Biochemist: The target is small ribosomal subunit protein bS6 from Treponema denticola, and the binder is an antibody Fv.

Target: MRNYELMTVFPVEEDLYKPGIDALHSILADFGVQIKSEEPFGDRDLAYEIKKKTKGRYVLFNIEADPAKMIELDKRFKLITQMLTYLFVRLED

Starting Fv: VH: QVQLVQSGAEVKKPGASVKVSCKAFGYNSDYDVMHWVRQAPGQGLEWVGWIFQFYKLTNYAQKFQGRVTMTRDTSISTAYMELSRLRSDDTAVYYCARHRTDDPEDVIWGQGTMVTVSS VL: DIQMTQSPSSVSASVGDRVTIACRASESIGTKLNWYQQRPGKAPQLLIYAASNLRSGVPSRFSGSGSGTDFTLTINSLQPEDFATYYCQQRYTPNVTFGGGTKLEIK

Structure prediction before any mutation:
Amino acid sequence: MRNYELMTVFPVEEDLYKPGIDALHSILADFGVQIKSEEPFGDRDLAYEIKKKTKGRYVLFNIEADPAKMIELDKRFKLITQMLTYLFVRLED
Amino acid sequence: QVQLVQSGAEVKKPGASVKVSCKAFGYNSDYDVMHWVRQAPGQGLEWVGWIFQFYKLTNYAQKFQGRVTMTRDTSISTAYMELSRLRSDDTAVYYCARHRTDDPEDVIWGQGTMVTVSS
Amino acid sequence: DIQMTQSPSSVSASVGDRVTIACRASESIGTKLNWYQQRPGKAPQLLIYAASNLRSGVPSRFSGSGSGTDFTLTINSLQPEDFATYYCQQRYTPNVTFGGGTKLEIK
Repeated sequence: MRNYELMTVFPVEEDLYKPGIDALHSILADFGVQIKSEEPFGDRDLAYEIKKKTKGRYVLFNIEADPAKMIELDKRFKLITQMLTYLFVRLED
Repeated sequence: QVQLVQSGAEVKKPGASVKVSCKAFGYNSDYDVMHWVRQAPGQGLEWVGWIFQFYKLTNYAQKFQGRVTMTRDTSISTAYMELSRLRSDDTAVYYCARHRTDDPEDVIWGQGTMVTVSS
Repeated sequence: DIQMTQSPSSVSASVGDRVTIACRASESIGTKLNWYQQRPGKAPQLLIYAASNLRSGVPSRFSGSGSGTDFTLTINSLQPEDFATYYCQQRYTPNVTFGGGTKLEIK
């Protein structure tokens, strides 16, 4: 298990945000990912359009995950239609 | 040991600007969130905003929106808060405080910088 | 913004007393509440994070409880060094807010 920072960006519309973040939580649970923290970083203008949106809702996760599962986890994240983008950052210990 | 050291006291006239610095020692990362919090004499704590340099994100309290700018120069481990169009009710001690998002108990405060705004 | 209301605004107590300080949020914040101690002339210091977790090095006479909107800080067997002002802080929203503070005075 390794520590990662996961920055996620969702649509600001509640009827899109809630399904998106729920899908994210479900996938994390399926892969046995431990969520250490989940922090809101606010609604912001995007530097460029993503999935026809100009604004995004930023949520930062600190997680513990099996590095061997990260490639498959990434493939699952790409299928979340309600999530605009995301970034995993492995933190030094 | 991580330590935050702030710039010295400032005396300013109304309408001027002030830029307070906060230098980190014993730790150099742009993955931290740097908060700025002020305290007017005899008053409580008031959050001004934060900067998360790695993601180039800032967030300011609404009363300071348009007057405050937070920046960070990671090459010298220094965060800055600039407050413009100063008023007498901006007289306060200004603190920087570092918070790690992956360790909720790891909160470190600077010593504070007194900013006095008077005619 | 979420408003944080502390009560009382001040309290006088003797060494050895039990003191309880309340903090109420204007809407539910789950357990995303911190408690800070500030001694005169000093920067604040974190005592309790996530409503009930003691920061490493904080004496066990301090405790926190609550969730949702109602939170308490309790100091058992008050010591002279506990003379300070105490602030709650919510971290549930991106805009952080503090309570108004509670000044603890030793009789």

Where do they meet?

Structural biologist: On the target's β-sheet, where M7, F41, L60 and V89 offer a hydrophobic surface alongside charged E5, E39 and R44. Every structure and outcome here comes from computational prediction, not measurement. Binder residues carry VH or VL, and the rest are the target's. Numbering is sequential along each chain.

Biochemist: VH L57 rests against F41, R44 and Y58. Does VH L57D make the binder stickier?

Structural biologist: No, it is predicted to be far less sticky, with no reliable pose. Aspartate could pair with R44, but probably cannot replace leucine's hydrophobic packing.

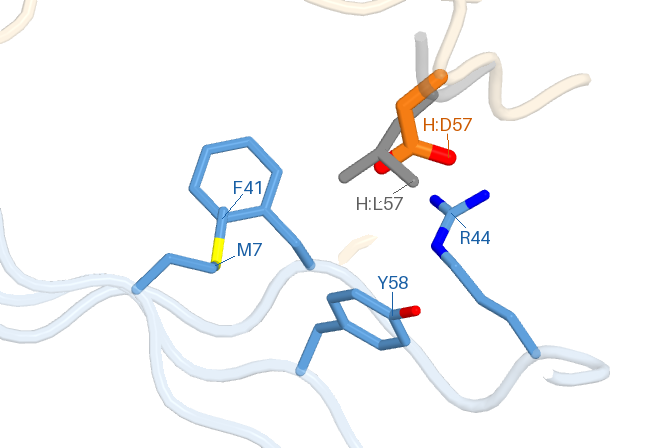
VH L57D laid onto the parent's pose near F41, R44 and Y58, with the old side chain gray, the new orange and target residues blue. Here and below, any dashes link polar atoms that lie close in one sampled model; the text follows the consensus of the predictions, so the two can differ.

Biochemist: VH W50 lies against F41, and VL T93 grazes P40. Does VH W50F + VL T93I bind more or less avidly than the parent?

Structural biologist: Less avidly, in the prediction, and its placement is uncertain. The smaller ring may cover F41 less well, though this pair alone cannot separate the changes.

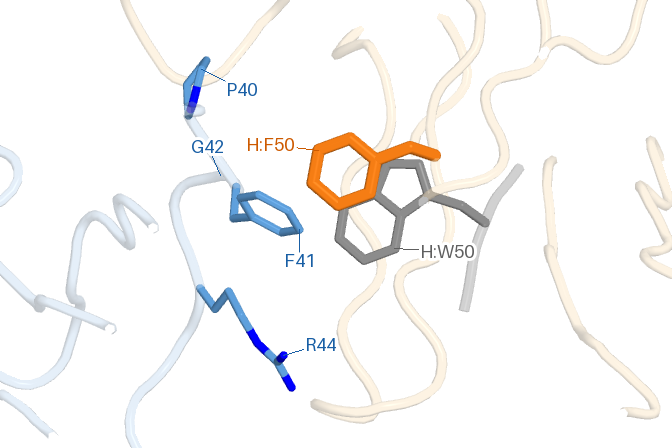
VH W50F beside P40, F41, G42 and R44.

Biochemist: VH V33 and VH W50 both contact F41, while VL Y92 brushes P40. How does VH V33F + VH W50Y + VL Y92V affect the bound state?

Structural biologist: The modelled bound state is destabilised, and no clear pose emerges. Reshaping two neighbours of F41 together may spoil the fit around it.

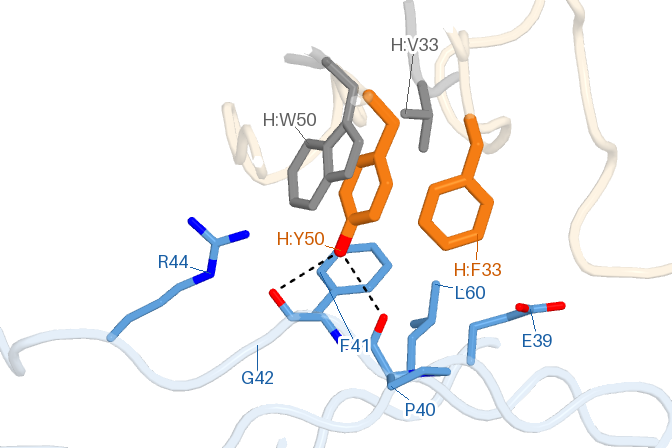
VH W50Y and VH V33F near E39, F41 and L60.

Biochemist: Does VH W50F alone, at that same F41 contact, enhance affinity?

Structural biologist: No, predicted affinity is diminished, again without a dependable pose. This isolates the tryptophan, whose broad indole probably supplies packing that phenylalanine cannot.

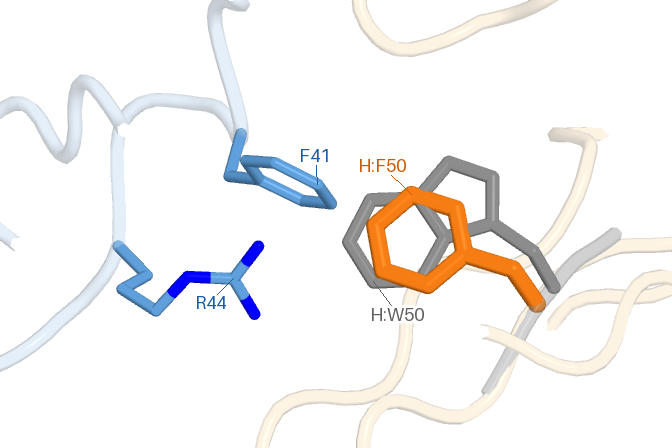
VH W50F with F41 and R44.

Biochemist: VH H99, in CDR-H3, has no consistent target contact. Does VH H99R compromise recognition?

Structural biologist: No, predicted recognition improves greatly. Arginine forms a salt bridge with E39, which VL R91 also engages. Being longer than histidine and reliably positive, it probably reaches a charge that histidine leaves unused. This variant becomes the parent.

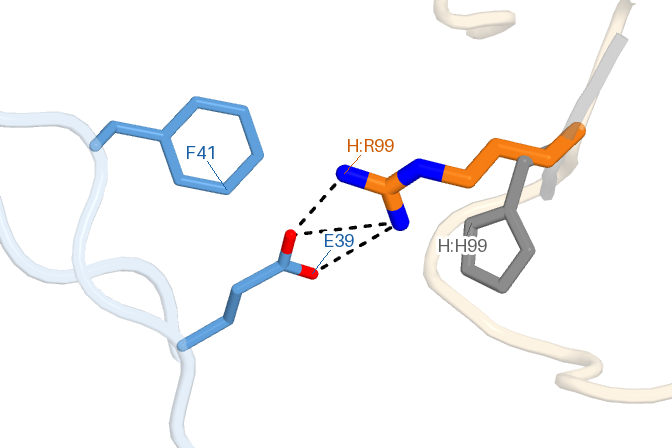
VH H99R with E39 and F41.

Biochemist: VH Y55 hydrogen-bonds to E5 and sits against E5, M7 and L60. Is VH Y55F stickier?

Structural biologist: No, it is computed to be much less sticky, with no settled pose. Only the hydroxyl is removed, which suggests that its bond to E5 is an important anchor.

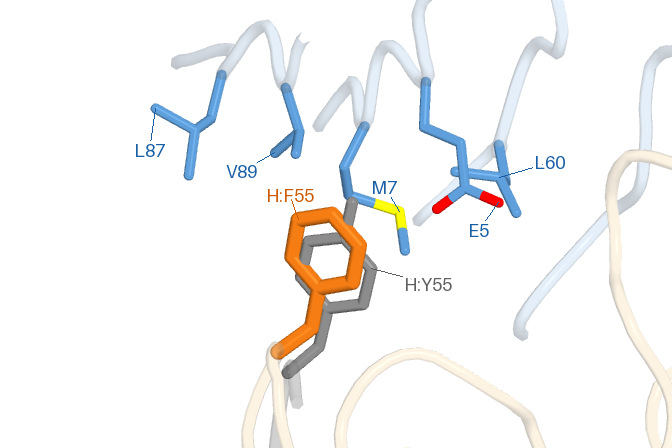
VH Y55F among E5, M7 and L60.

Biochemist: VH T101 hydrogen-bonds to E5, touches L60 and has a backbone hydrogen bond with N62. VL P94 lies along P40, F41 and G42. Does VH T101L + VL P94Y bind more or less avidly?

Structural biologist: Far less avidly, by prediction, and it cannot be placed reliably. Leucine lacks a hydroxyl for E5, and tyrosine may crowd the proline's site. Either could be responsible.

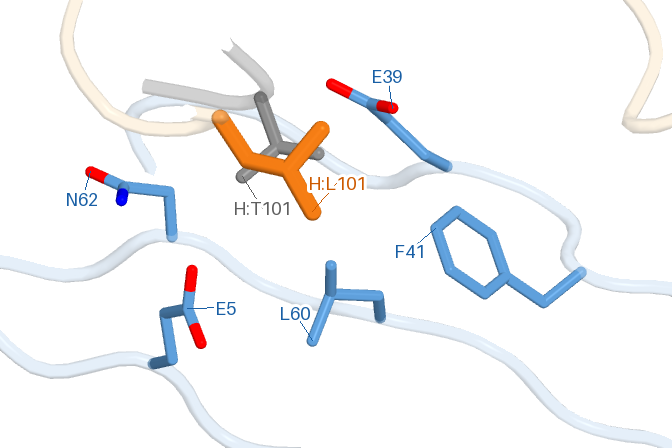
VH T101L near E5, L60 and N62.

Biochemist: VH T58 makes a backbone hydrogen bond with R44. What does VH W50D + VH T58W + VH T101R, which also alters those F41 and E5 contacts, do to the bound state?

Structural biologist: It is predicted to be strongly destabilised, leaving no trustworthy pose. Losing the indole beside F41 and fitting a long arginine into threonine's space are both plausible costs.

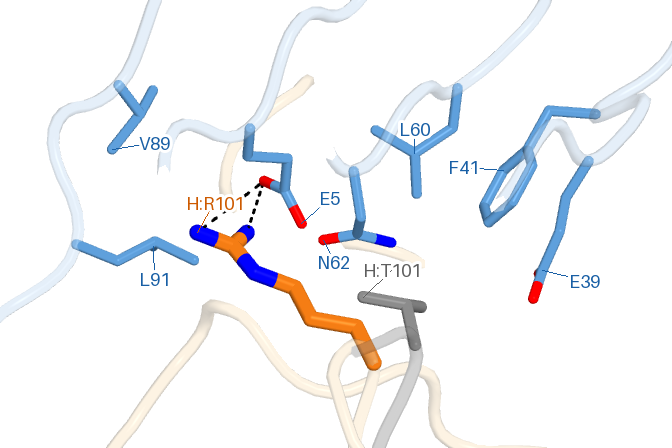
VH T101R near E5, E39, L60 and N62.

Biochemist: VH V33 touches F41, and VH Y55 spans E5, M7 and L60. Does VH V33R + VH Y55H show enhanced affinity?

Structural biologist: No, expected affinity is sharply diminished, and the pose is unresolved. Arginine may suit valine's hydrophobic niche poorly, and histidine may fall short of E5.

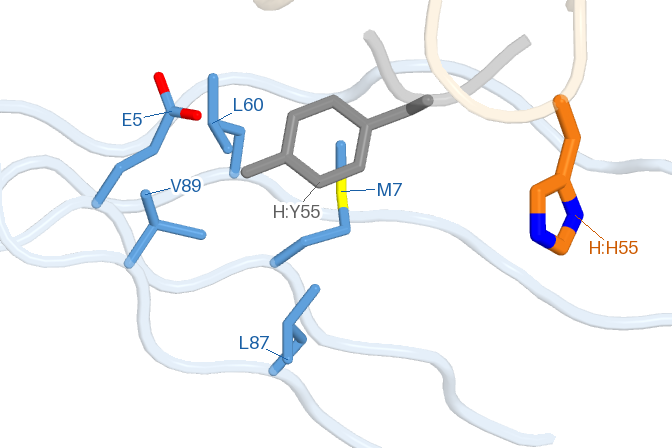
VH Y55H laid onto the parent's pose near E5, M7 and L60.

Biochemist: Does VH L57Y, replacing the leucine against F41, R44 and Y58, compromise recognition?

Structural biologist: Yes, severely in the prediction, with no convincing pose. Since aspartate also fares badly, this position seems to need both hydrophobicity and leucine's size and shape.

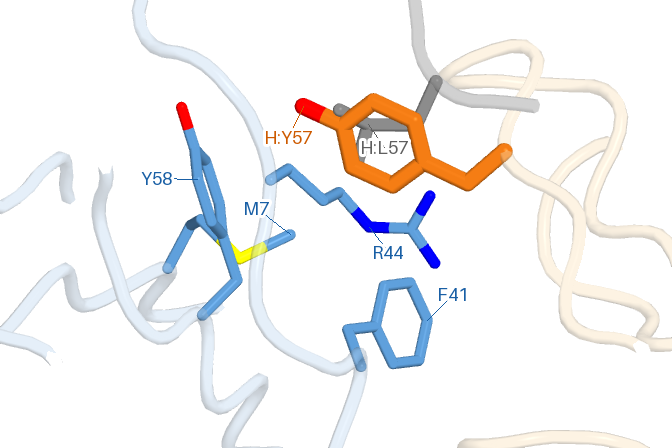
VH L57Y with M7, F41, R44 and Y58.

Biochemist: VH R99 forms a salt bridge with E39. Does VH R99I make the binder stickier?

Structural biologist: No, far less sticky as modelled, and its position on the target is unclear. Isoleucine cannot pair with E39, which supports the inference that the salt bridge matters.

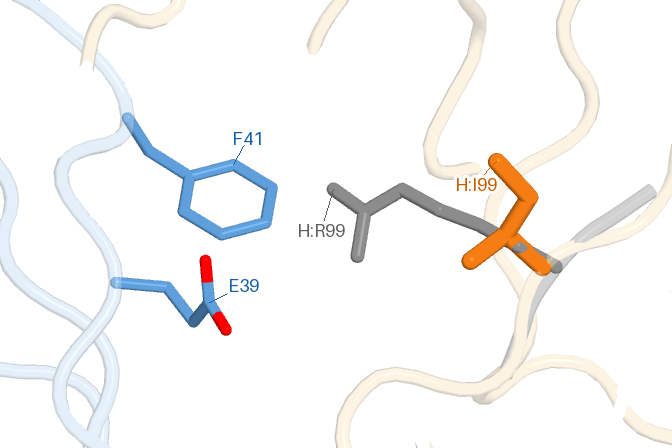
VH R99I with E39 and F41.

Biochemist: VH D102 only skims N62 and L91, while VL P94 contacts P40, F41 and G42. Does VH D102Y + VL P94D bind more or less avidly?

Structural biologist: More avidly, the prediction says. The tyrosine packs against N62 and L91, while the aspartate keeps contact with F41 and forms a salt bridge with R44. Added surface and charge pairing may both help, but neither is isolated. Both changes enter the parent.

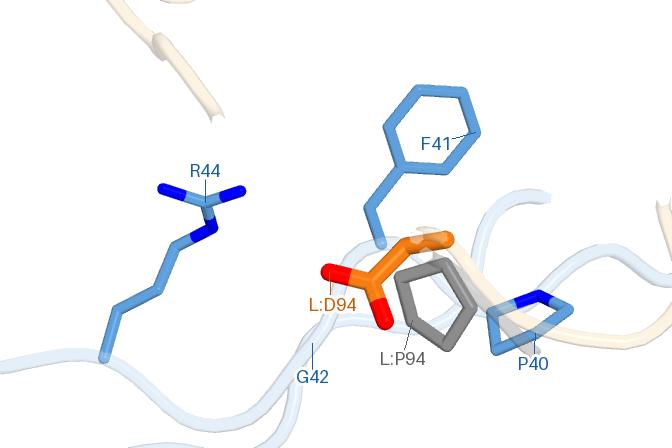
VL P94D beside P40, F41, G42 and R44.

Biochemist: VH Y55 bonds to E5, VH T101 to E5 and N62, and VL R91 pairs with E39. How does VH Y55L + VH T101N + VL R91H affect the bound state?

Structural biologist: The computed bound state is greatly destabilised, with no credible pose. Disturbing three polar anchors together is the likely cause, though their shares are unknown.

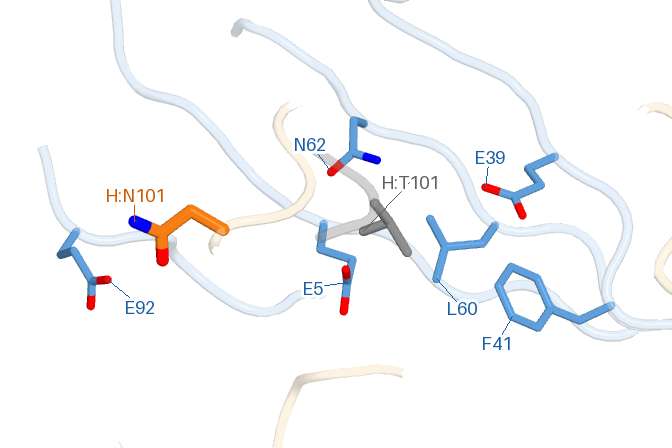
VH T101N laid onto the parent's pose near E5, L60 and N62.

Biochemist: VH N59 grazes R44, VH R100 has no stable target contact, and VL D94 touches F41 and pairs with R44. Does VH N59T + VH R100I + VL D94L enhance affinity?

Structural biologist: No, predicted affinity is much diminished. Threonine hydrogen-bonds to R44 and leucine meets F41 and G42, but the salt bridge disappears, as does VH V33's contact with F41. Those losses may outweigh the gains, and VH R100 could matter indirectly.

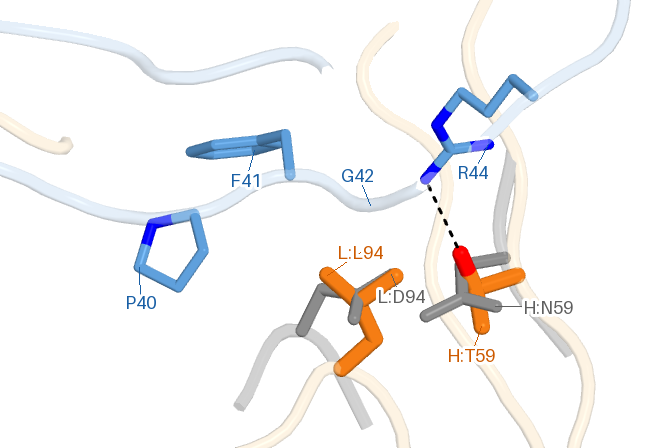
VL D94L and VH N59T near F41, G42 and R44.

Biochemist: VH Y31 and VH F54 both lean on V89, and VH T58 has its backbone bond with R44. Does VH Y31H + VH F54Y + VH T58I compromise recognition?

Structural biologist: No, modelled recognition improves. Histidine keeps V89 while also packing against E5 and hydrogen-bonding to it. The other two positions retain their contacts. The extra E5 bond is a plausible reason, although no variant tests it alone. All three changes join the parent.

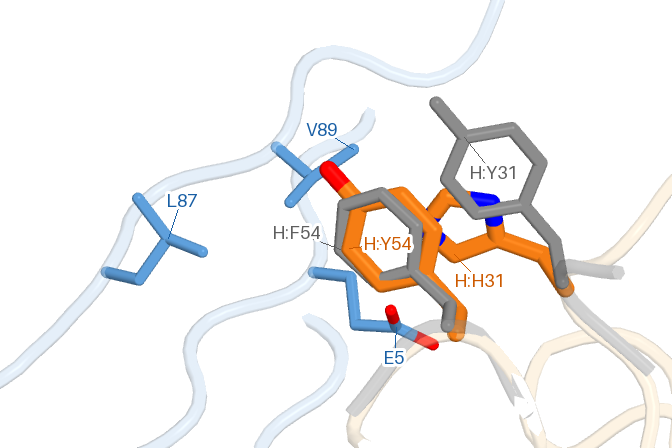
VH Y31H and VH F54Y with E5, L87 and V89.

Biochemist: VH S29 and VL T31 make no lasting target contact, and VL D94 now rests on F41 and G42. Is VH S29F + VL T31S + VL D94E stickier?

Structural biologist: No, it is predicted to be about equally sticky, so the parent stays. The first two positions still do not engage the target, and glutamate preserves aspartate's charge and contacts, which probably explains the tie.

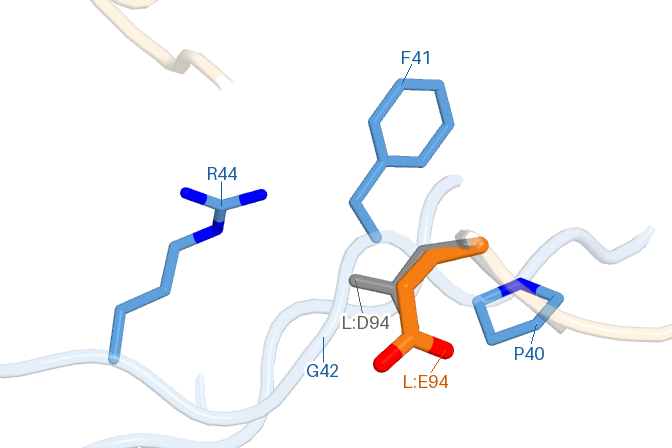
VL D94E beside P40, F41, G42 and R44.

Biochemist: VH N59 lightly touches R44, and VH R99 pairs with E39. Does VH N59W + VH R99N bind more or less avidly?

Structural biologist: Far less avidly, as computed. Tryptophan packs against R44, VL D94 gains a bond to the G42 backbone, and VH Y55 replaces VH F52 against L60. However, E39 loses its salt bridges from both VH R99 and VL R91, probably the larger effect.

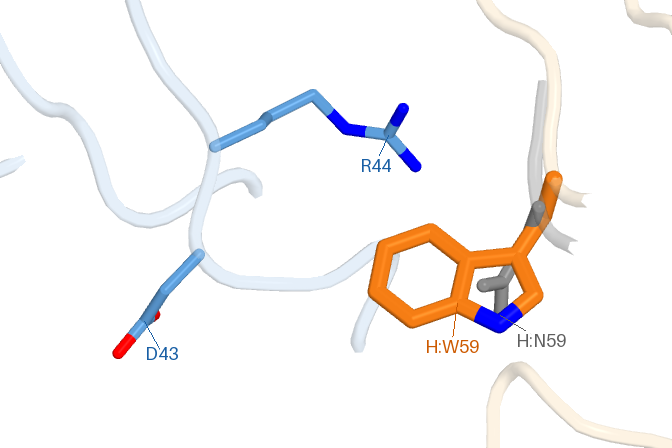
VH N59W with D43 and R44.

Biochemist: VH V33 contacts F41, and VH Y54 contacts V89. What is the impact of VH V33F + VH Y54F on the bound state?

Structural biologist: It is heavily destabilised in the prediction. Both contacts persist, but VH T101 loses its E5 bond and its backbone bond with N62, gaining one with S37. L60 again trades VH F52 for VH Y55. Earlier parents tolerate VH F54, so I suspect the bulk of VH F33 displaces CDR-H3, though the changes are not separated.

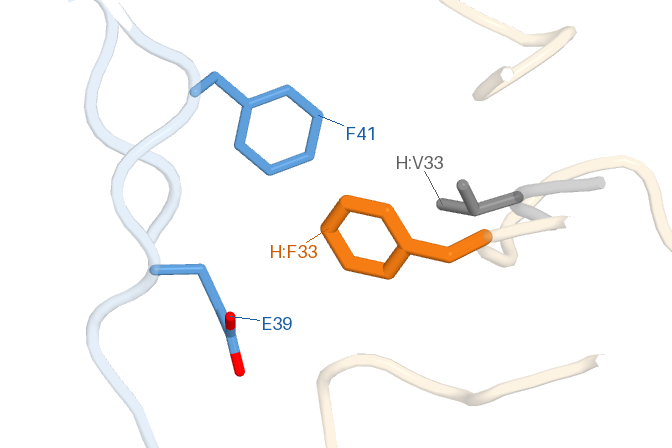
VH V33F with E39 and F41.

Biochemist: Which design is best overall?

Structural biologist: The one carrying VH Y31H + VH F54Y + VH T58I + VH H99R + VH D102Y + VL P94D. It is predicted to bind far better than the start, with a confidently modelled interface.

Final Fv: VH: QVQLVQSGAEVKKPGASVKVSCKAFGYNSDHDVMHWVRQAPGQGLEWVGWIFQYYKLINYAQKFQGRVTMTRDTSISTAYMELSRLRSDDTAVYYCARRRTYDPEDVIWGQGTMVTVSS VL: DIQMTQSPSSVSASVGDRVTIACRASESIGTKLNWYQQRPGKAPQLLIYAASNLRSGVPSRFSGSGSGTDFTLTINSLQPEDFATYYCQQRYTDNVTFGGGTKLEIK

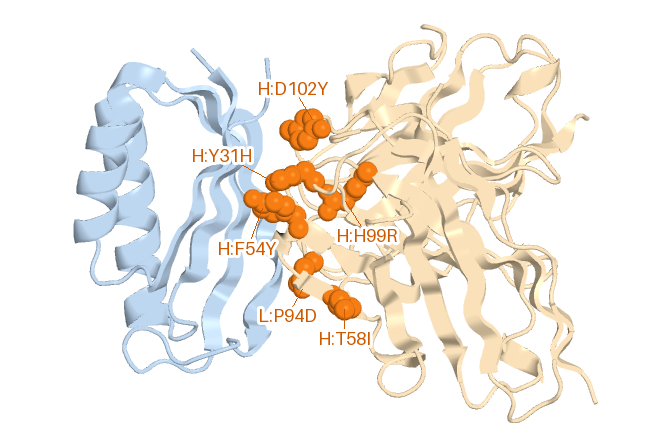
The final complex, with the target pale blue, the binder pale orange and side chains that differ from the start as orange spheres.

Biochemist: What does this target want from a binder?

Structural biologist: The predictions favor closely fitted hydrophobic packing around F41, from small VH V33, aromatic VH W50 and VH F52, and aliphatic VH L57. They also favor partners for the two glutamates: positive VH R99 and VL R91 for E39, and hydrogen-bond donors VH H31, VH Y55 and VH T101 for E5. Rings at VH 54 and VH 102 cover V89 and L91, and either acidic residue appears acceptable at VL 94.

They disfavor resizing or charging the VH side chains around F41, and removing partners of E5 or E39. Even a single lost hydroxyl can be costly, and extra contacts with R44 do not rescue the variants that give up salt bridges.